# Side-chain swaps in a minibinder against ribosomal protein bS6m

The target is small ribosomal subunit protein bS6m from Jaculus jaculus.

Target sequence: MPRYELALLLKAMQRPETVAALKRTVEALLDRGAIVRNLESLGERTLPYKISAHSQKHRRAGYFLVDFYAPTTMVDSILDHLSRDTDVVRPTVVKHPLTQEVKECDGIVPVPLQEKLYSTKRSKK

Starting binder: GEEEFSFFGFSPETLKKYFEIALEFIKLLGGDFSPDDLDDLFELLKKMIKNHLKFFGDPDDPDDFDWLQNIFYKNAIRYAKAQ

Predicted structure:
Amino acid sequence: MPRYELALLLKAMQRPETVAALKRTVEALLDRGAIVRNLESLGERTLPYKISAHSQKHRRAGYFLVDFYAPTTMVDSILDHLSRDTDVVRPTVVKHPLTQEVKECDGIVPVPLQEKLYSTKRSKK
Amino acid sequence: GEEEFSFFGFSPETLKKYFEIALEFIKLLGGDFSPDDLDDLFELLKKMIKNHLKFFGDPDDPDDFDWLQNIFYKNAIRYAKAQ
């Protein structure tokens, strides 16, 4: 699965609404078989120009970056879903420049090939 | 005594990454969350783990996440108290 970056612009909202919209976004990724690697909030920012979305013009947006793997065939479905979300000003998906090496470098090692889940162990110290 | 929990065939670092993603939502709420918020975020955490297992591990779907839920709730409450 290739690695992508979603640059997500959410309209300026209160915290609960922002979290709900971001949660919906991540769920949409997961429902399409994505593996989410990282989520980063870059804060609310003034846009360099007003963006029209969902019959409104937006001067400010919350910026979020989502780093994920997904099937190439699902990217259009992800963007289509996000474009219908009225809280989303603009979704942009870009293929990550180092997609192949990340799978092999760290964190996700072929160890899961032997074990699906580990037993619970007690920690005593 | 303390509880020791398995990590779904993950390295501890990998499971920590999924926890950090789910906890980012708690941070975005600023510690102002309902029990329903926690339940929703835990369901999101489970989905992230299940997708990981489907791609990198055995596709068998684990049924028992009770110990993971307990750890997640404790971490969310700890963050809220630090606010």

All structures and binding outcomes here come from computation, and none has been measured.

## Along the binder's first and second helices

With Y18H/E24T/K47R, predicted binding is stronger than for the starting design. In the binder's first helix, H18 only grazes target V36, and T24 rests on target L39 as the glutamate did. In the second, R47 retains the lysine's packing on target L30 and its salt bridge to D31. The pose moves, but these similar contacts do not explain the gain. This variant becomes the running best.

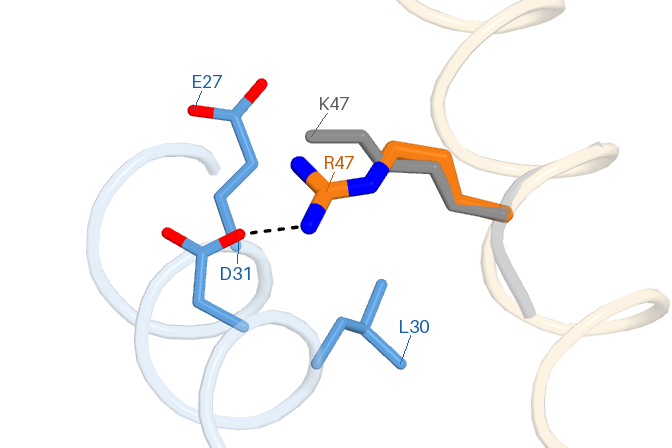
K47R by target E27, L30 and D31, with the old binder laid onto the new pose, the old side chain gray, the new one orange and target residues blue. Throughout, dashed lines are the polar contacts of just the one model drawn; the discussion ignores those that don't recur across predictions.

E13L/F25P/R47N is expected to reduce affinity sharply, and no reliable pose emerges. Binder E13 had no lasting contact, but F25 lay against target V19, L22, K23 and L39. Proline removes that broad ring and tends to break a helix, while asparagine cannot replace the salt bridge from R47. Either change could be responsible.

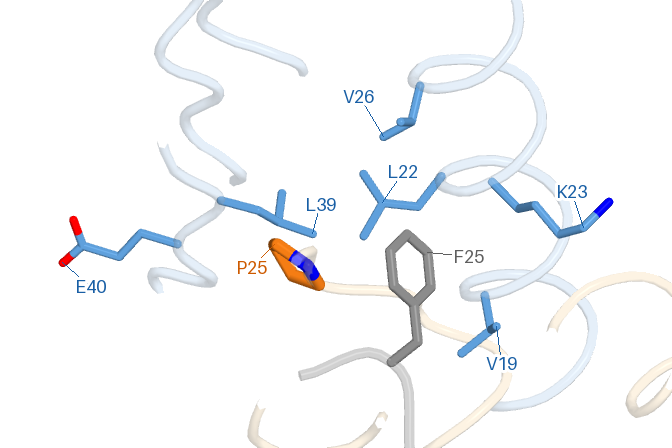
F25P laid onto the earlier pose, among target V19, L22, K23, V26, L39 and E40.

I21V/E43R/F55Y makes the modelled interaction stronger. Binder V21 covers target V36, N38 and L39 as isoleucine did, and position 43 stays clear of the target. Y55, in the second helix, keeps the ring's contacts with target M1 and I35 and adds packing and a backbone hydrogen bond at G33. The pose shifts, bringing binder F25 onto target V26. These additions may help, though no swap is tested alone. All three carry forward in the new running best.

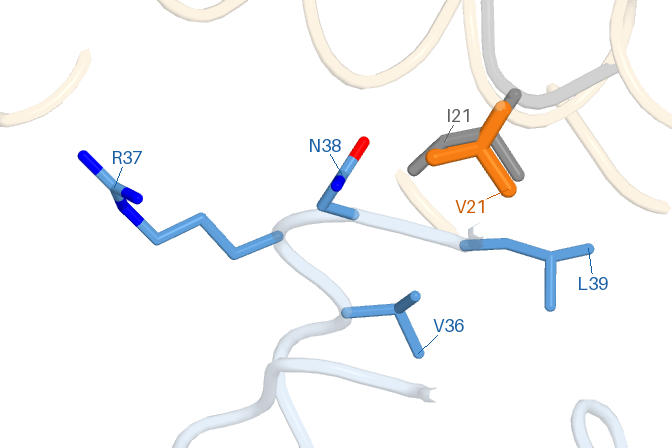
I21V beside target V36, R37, N38 and L39.

For K27Y/L29F/F56H, predicted affinity is much lower. Binder position 27 remains out of contact, and F29 meets target V19 as leucine did. H56 leaves target I35 for C105 and I108, hydrogen bonding to the C105 backbone. In the altered pose, binder Y55 also reaches C105 but gives up its bond to G33. This exchange of contacts does not obviously account for so large a drop.

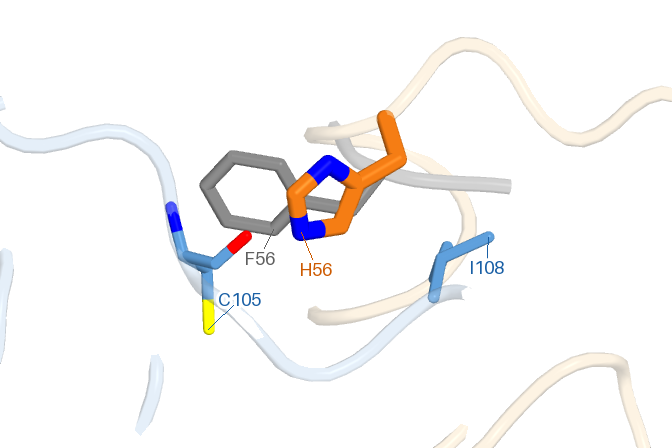
F56H near target C105 and I108, with the old binder laid onto the new pose.

Predicted binding is weaker with F25L/L41F/Y55L. Binder L25 still reaches target V19, L22 and L39, but not K23 or V26. L55 retains only target M1, and binder F56 slips off I35 as the pose changes. F41, in the second helix, now packs against target V19 and K23, apparently too little to repay the loss of two rings.

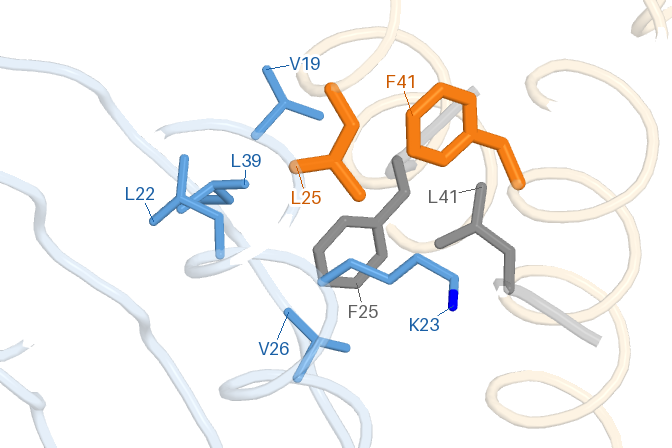
F25L and L41F by target V19, L22, K23, V26 and L39.

F8L/L29H/G30W leaves the modelled interaction far weaker, with no dependable placement of the binder. Its F8 had rested on target Y69 and its L29 on V19, while G30, just past the first helix, brushed target R15. A polar histidine may suit the valine poorly, and tryptophan may crowd a turn that held glycine.

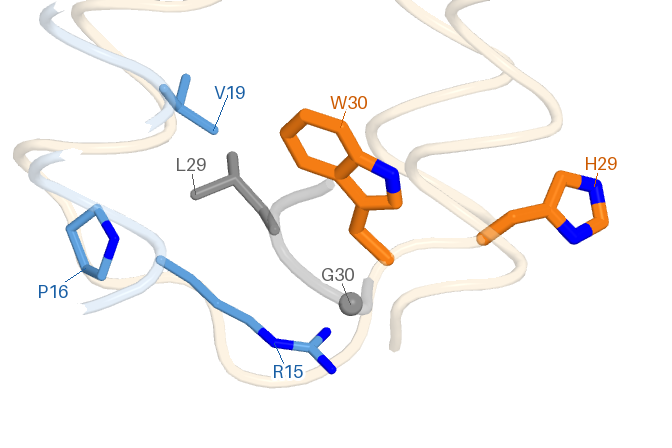
L29H and G30W laid onto the earlier pose, near target R15, P16 and V19.

## Around the target's helix and strand edge

F8D/N51D/Y55N is expected to reduce affinity greatly. The binder moves, and none of the new side chains holds a steady contact. Its N51 had packed on target L30 and hydrogen bonded to the backbone of L30 and A34. Aspartate has a similar shape but lacks the amide NH2 that can donate to backbone carbonyls. The aromatic packing of binder positions 8 and 55 disappears too, so the cause may be shared.

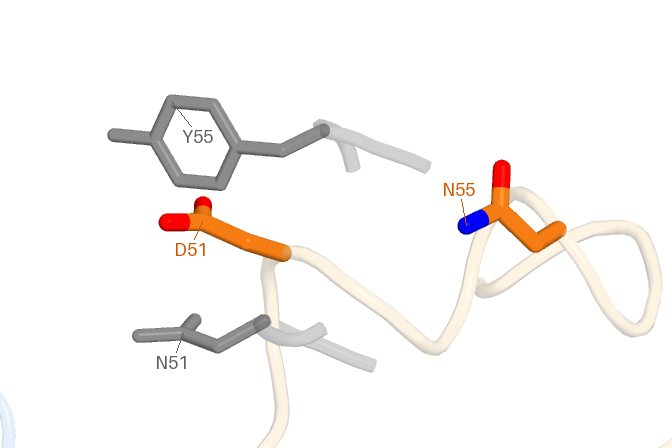
Y55N and N51D with the old binder laid onto the new pose and no target residue near enough to draw.

Predicted affinity is lower for K17S/H18S/L44V. Binder S17 removes a positive charge near target R37 but hardly reaches that residue. S18 loses the hydrogen bond to the target V36 backbone that H18 makes in the running best. In the second helix, V44 meets target K23 and E27 instead of V26, and binder Y55 loses its bond to G33. The shorter side chains probably fill this surface less well.

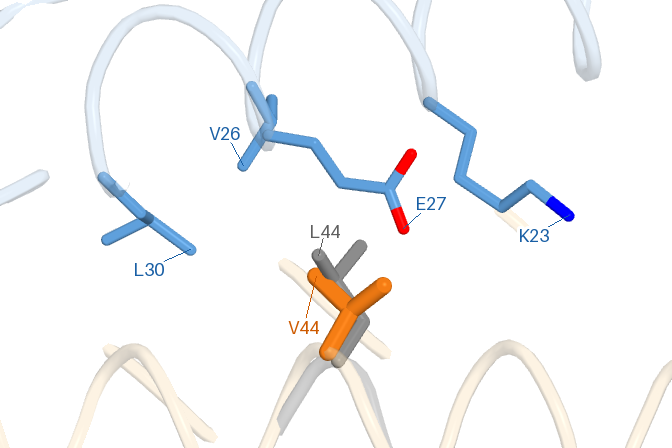
L44V beside target K23, V26, E27 and L30.

With K27H/L44I/R47N, predicted binding is much weaker and the pose is uncertain. Binder K27 had no regular contact to lose. Isoleucine branches closer to the backbone than leucine, which could spoil the fit on target V26, and N47 again removes the charge facing target D31.

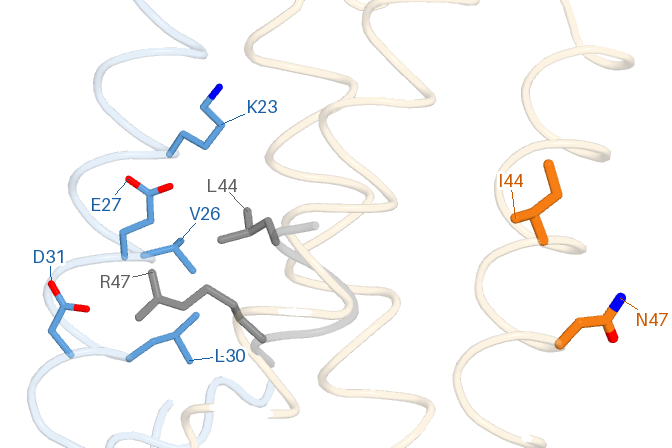
L44I and R47N laid onto the earlier pose, by target K23, V26, E27, L30 and D31.

The modelled interaction gets far weaker with G30E/D40Q/R47H, which also yields no trustworthy pose. Binder D40 had formed a salt bridge with target K23, and R47 another with D31. Neutral glutamine and short, mostly uncharged histidine would forfeit both. Glutamate at binder position 30 could in principle pair with target R15, but there is no sign that it compensates.

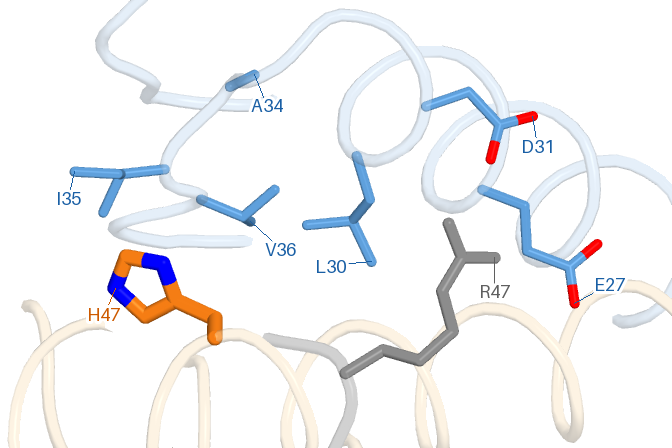
R47H laid onto the earlier pose, near target E27, L30, D31, A34, I35 and V36.

V21T/L28N/R47Y gives much lower predicted affinity, and the binder finds no convincing position. Threonine and asparagine put polar groups where binder V21 met target V36, N38 and L39 and where L28 met F64. Tyrosine might cover target L30 but offers D31 no positive charge. Every departure from a basic residue at binder position 47 has fared badly, although always alongside other swaps.

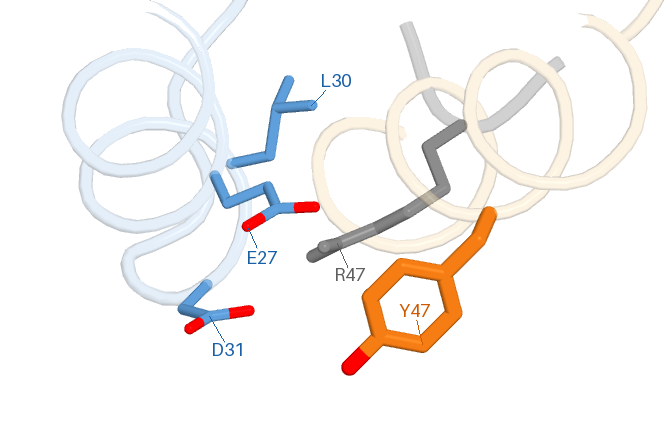
R47Y laid onto the earlier pose, beside target E27, L30 and D31.

L44Y/N51E/F56Y is also expected to reduce affinity steeply, with no settled pose. All three swaps lie in the binder's second helix. Tyrosine adds bulk where L44 fitted against target V26, and a hydroxyl where F56 touched I35. Glutamate, like aspartate earlier, cannot stand in for N51 as a hydrogen bond donor.

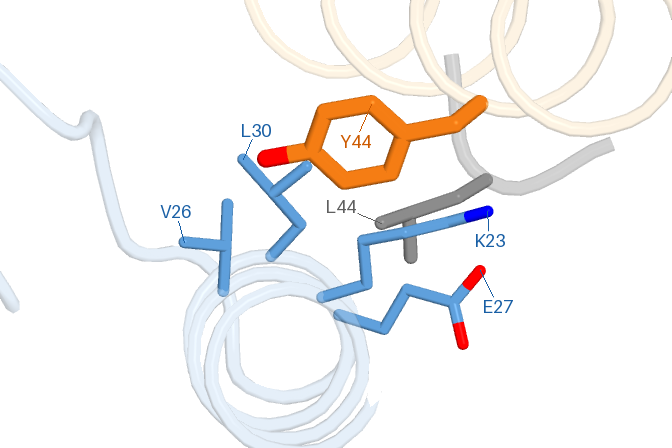
L44Y by target K23, V26, E27 and L30.

## The patch around target V19

Predicted binding is weaker for F25L/D32G/F65W. Binder positions 32, in a loop, and 65, in the third helix, have no lasting target contact before or after. L25 again loses target K23 and V26. As the pose adjusts, the backbone of binder L28 gains a hydrogen bond to target R15, while F56 leaves I35. The repeated pattern points to leucine covering too little here, though the other swaps could affect the fold.

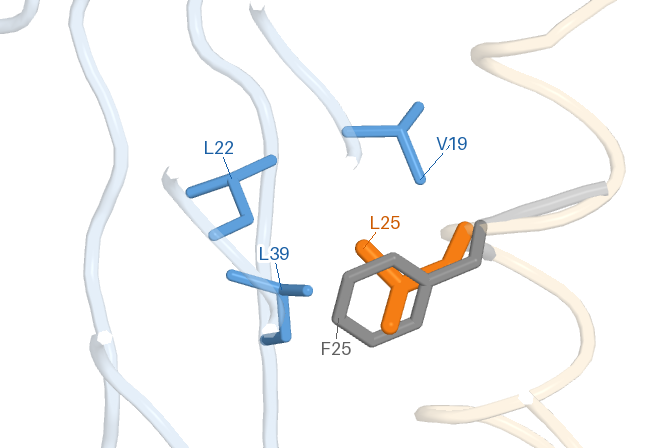
F25L near target V19, L22 and L39, with the old binder laid onto the new pose.

H18Y/F25W/Y55F makes the modelled interaction much weaker. Binder W25 touches the same target residues as phenylalanine, but the pose changes and binder V21 comes off target V36. The two reversions remove backbone hydrogen bonds, from binder position 18 to target V36 and from 55 to G33. Tryptophan may be too bulky, but its effect cannot be separated from theirs.

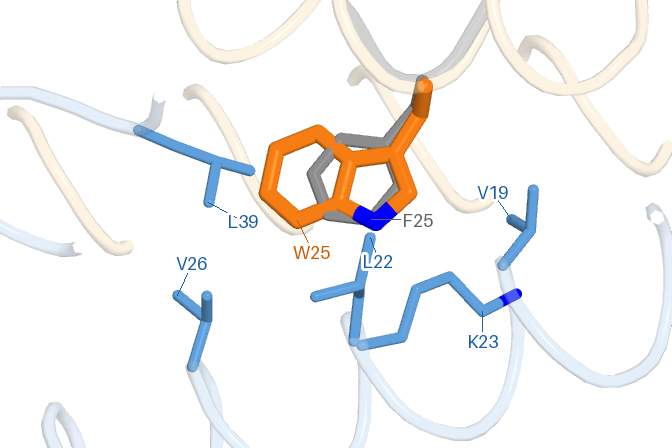
F25W among target V19, L22, K23, V26 and L39, with the old binder laid onto the new pose.

With F8Y/K17N/L29F, predicted affinity is lower. The binder's loop residue 8 trades target Y69 for K124, and N17 only skims target R37. F29 stays on target V19, while binder F25 loses V26 in the shifted pose. The larger residue at 29 may nudge the helix without gaining a new partner.

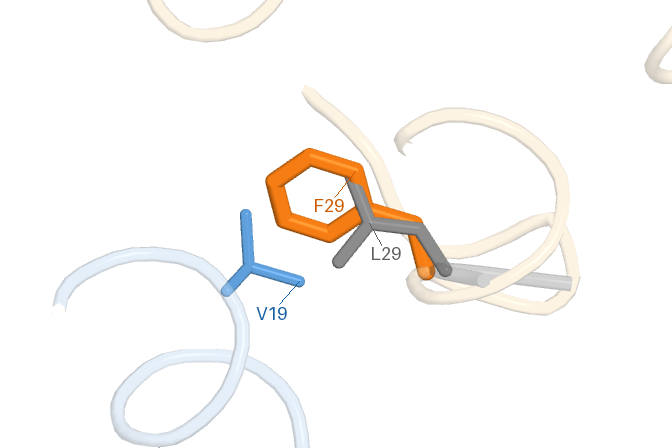
L29F beside target V19, with the old binder laid onto the new pose.

## Target R37 and the loop from V102 to V109

T14D/K17R/D58L is expected to enhance affinity. Binder D14 makes no steady contact, and L58, in the loop after the second helix, only brushes target I108. R17 packs against target R37 despite their like charges, as the flat ends of arginines can.

The larger change is in the pose. Binder F10 gains target I108, and Y55 and F56 gain V102, with F56 leaving I35. The hydrogen bonds from binder H18 to target V36 and from Y55 to G33 disappear, so neither seems essential. Closer packing along the target loop plausibly explains the gain. This variant is now the running best.

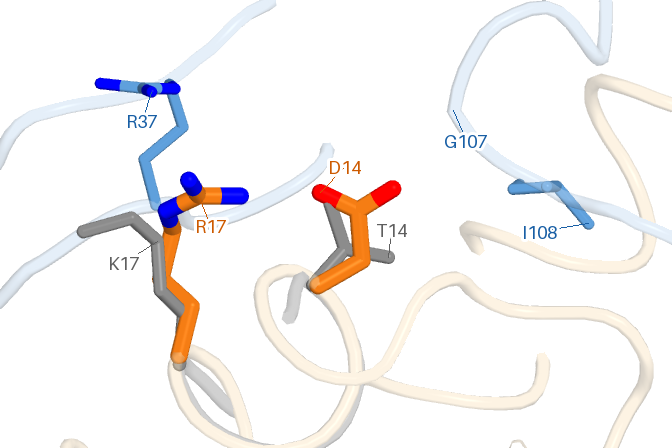
K17R and T14D with target R37, G107 and I108, the old binder laid onto the new pose.

The modelled interaction gets weaker with L29V/F56V/D66S. Binder V29 still touches target V19, and position 66 remains away from the interface. F56 had spread over target V102 through C105 and I108, whereas valine holds none of them. Binder Y55 gains a hydrogen bond to the target M1 backbone but loses V102, and F10 loses I108. The small side chain at 56 probably lets the loop contact come undone.

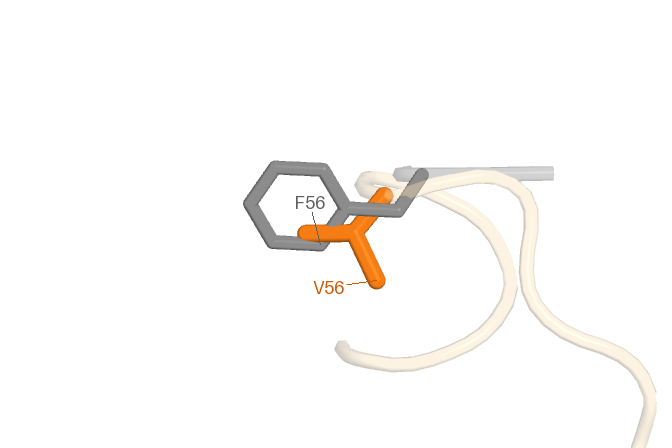
F56V with the old binder laid onto the new pose and no target residue within drawing distance.

S11G/F25M/F56M leaves predicted binding about the same, so the running best stands. Binder G11 loses the backbone hydrogen bond that serine made with target G107. M25 exchanges target V19 for V26 while keeping L22, K23 and L39, and M56 retains only E104 and C105. With the pose shifted, binder F10 reaches G107, L44 reaches K23 and H18 regains its bond to V36, though V21 leaves that residue. Long, flexible methionine seems a workable substitute for the rings, perhaps helped by these offsetting contacts.

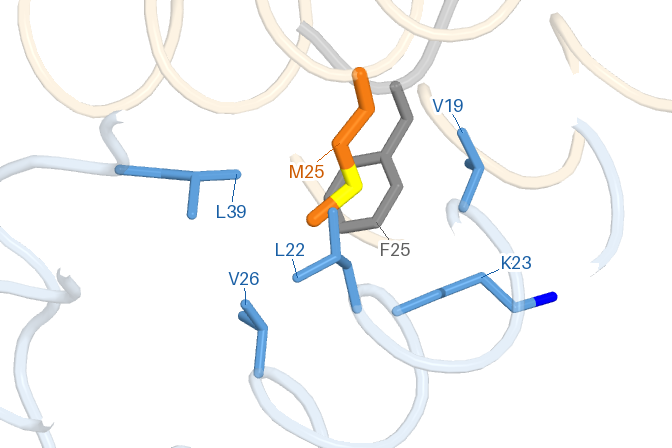
F25M among target V19, L22, K23, V26 and L39.

## What the target asks of a binder

The overall best design carries T14D/K17R/Y18H/I21V/E24T/E43R/K47R/F55Y/D58L. Its modelled interface is confident, and its predicted binding is much stronger than the starting design's.

Final binder: GEEEFSFFGFSPEDLKRHFEVALTFIKLLGGDFSPDDLDDLFRLLKRMIKNHLKYFGLPDDPDDFDWLQNIFYKNAIRYAKAQ

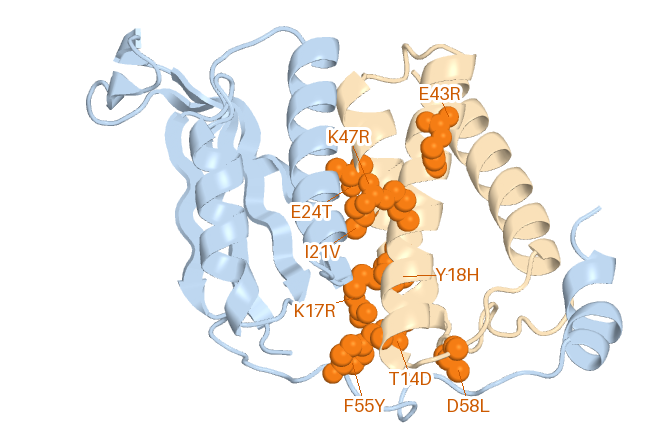
The final complex, with the target pale blue, the binder pale orange and side chains that differ from the start as orange spheres.

Because the swaps came in groups, the preferences at single positions are inferences. Along the binder's first helix, the predictions favor nonpolar coverage: valine or isoleucine at 21 against target V36 and N38, and leucines at 28 and 29 against F64 and V19. Position 25, facing target V19, L22, K23 and L39, suits phenylalanine and appears to tolerate methionine.

Along the second helix, they favor binder L44 and M48 over target V26, L30 and V36, supported by polar partners. These are an acid at binder 40 for target K23, arginine or lysine at 47 for D31, and asparagine at 51 for the backbone of L30 and A34.

Toward the target's loop, they favor large side chains, with binder Y55 on M1, I35 and V102, and F56 spanning V102 to C105 and I108. Binder F10 and H52 also pack on I108, while G9 and S11 pair through their backbones with target V109 and G107.

The predictions argue against proline, leucine or tryptophan at binder position 25, removing the positive charge at 47, an acid at 51, replacing leucine at 29 or 44, and small side chains at 55 or 56.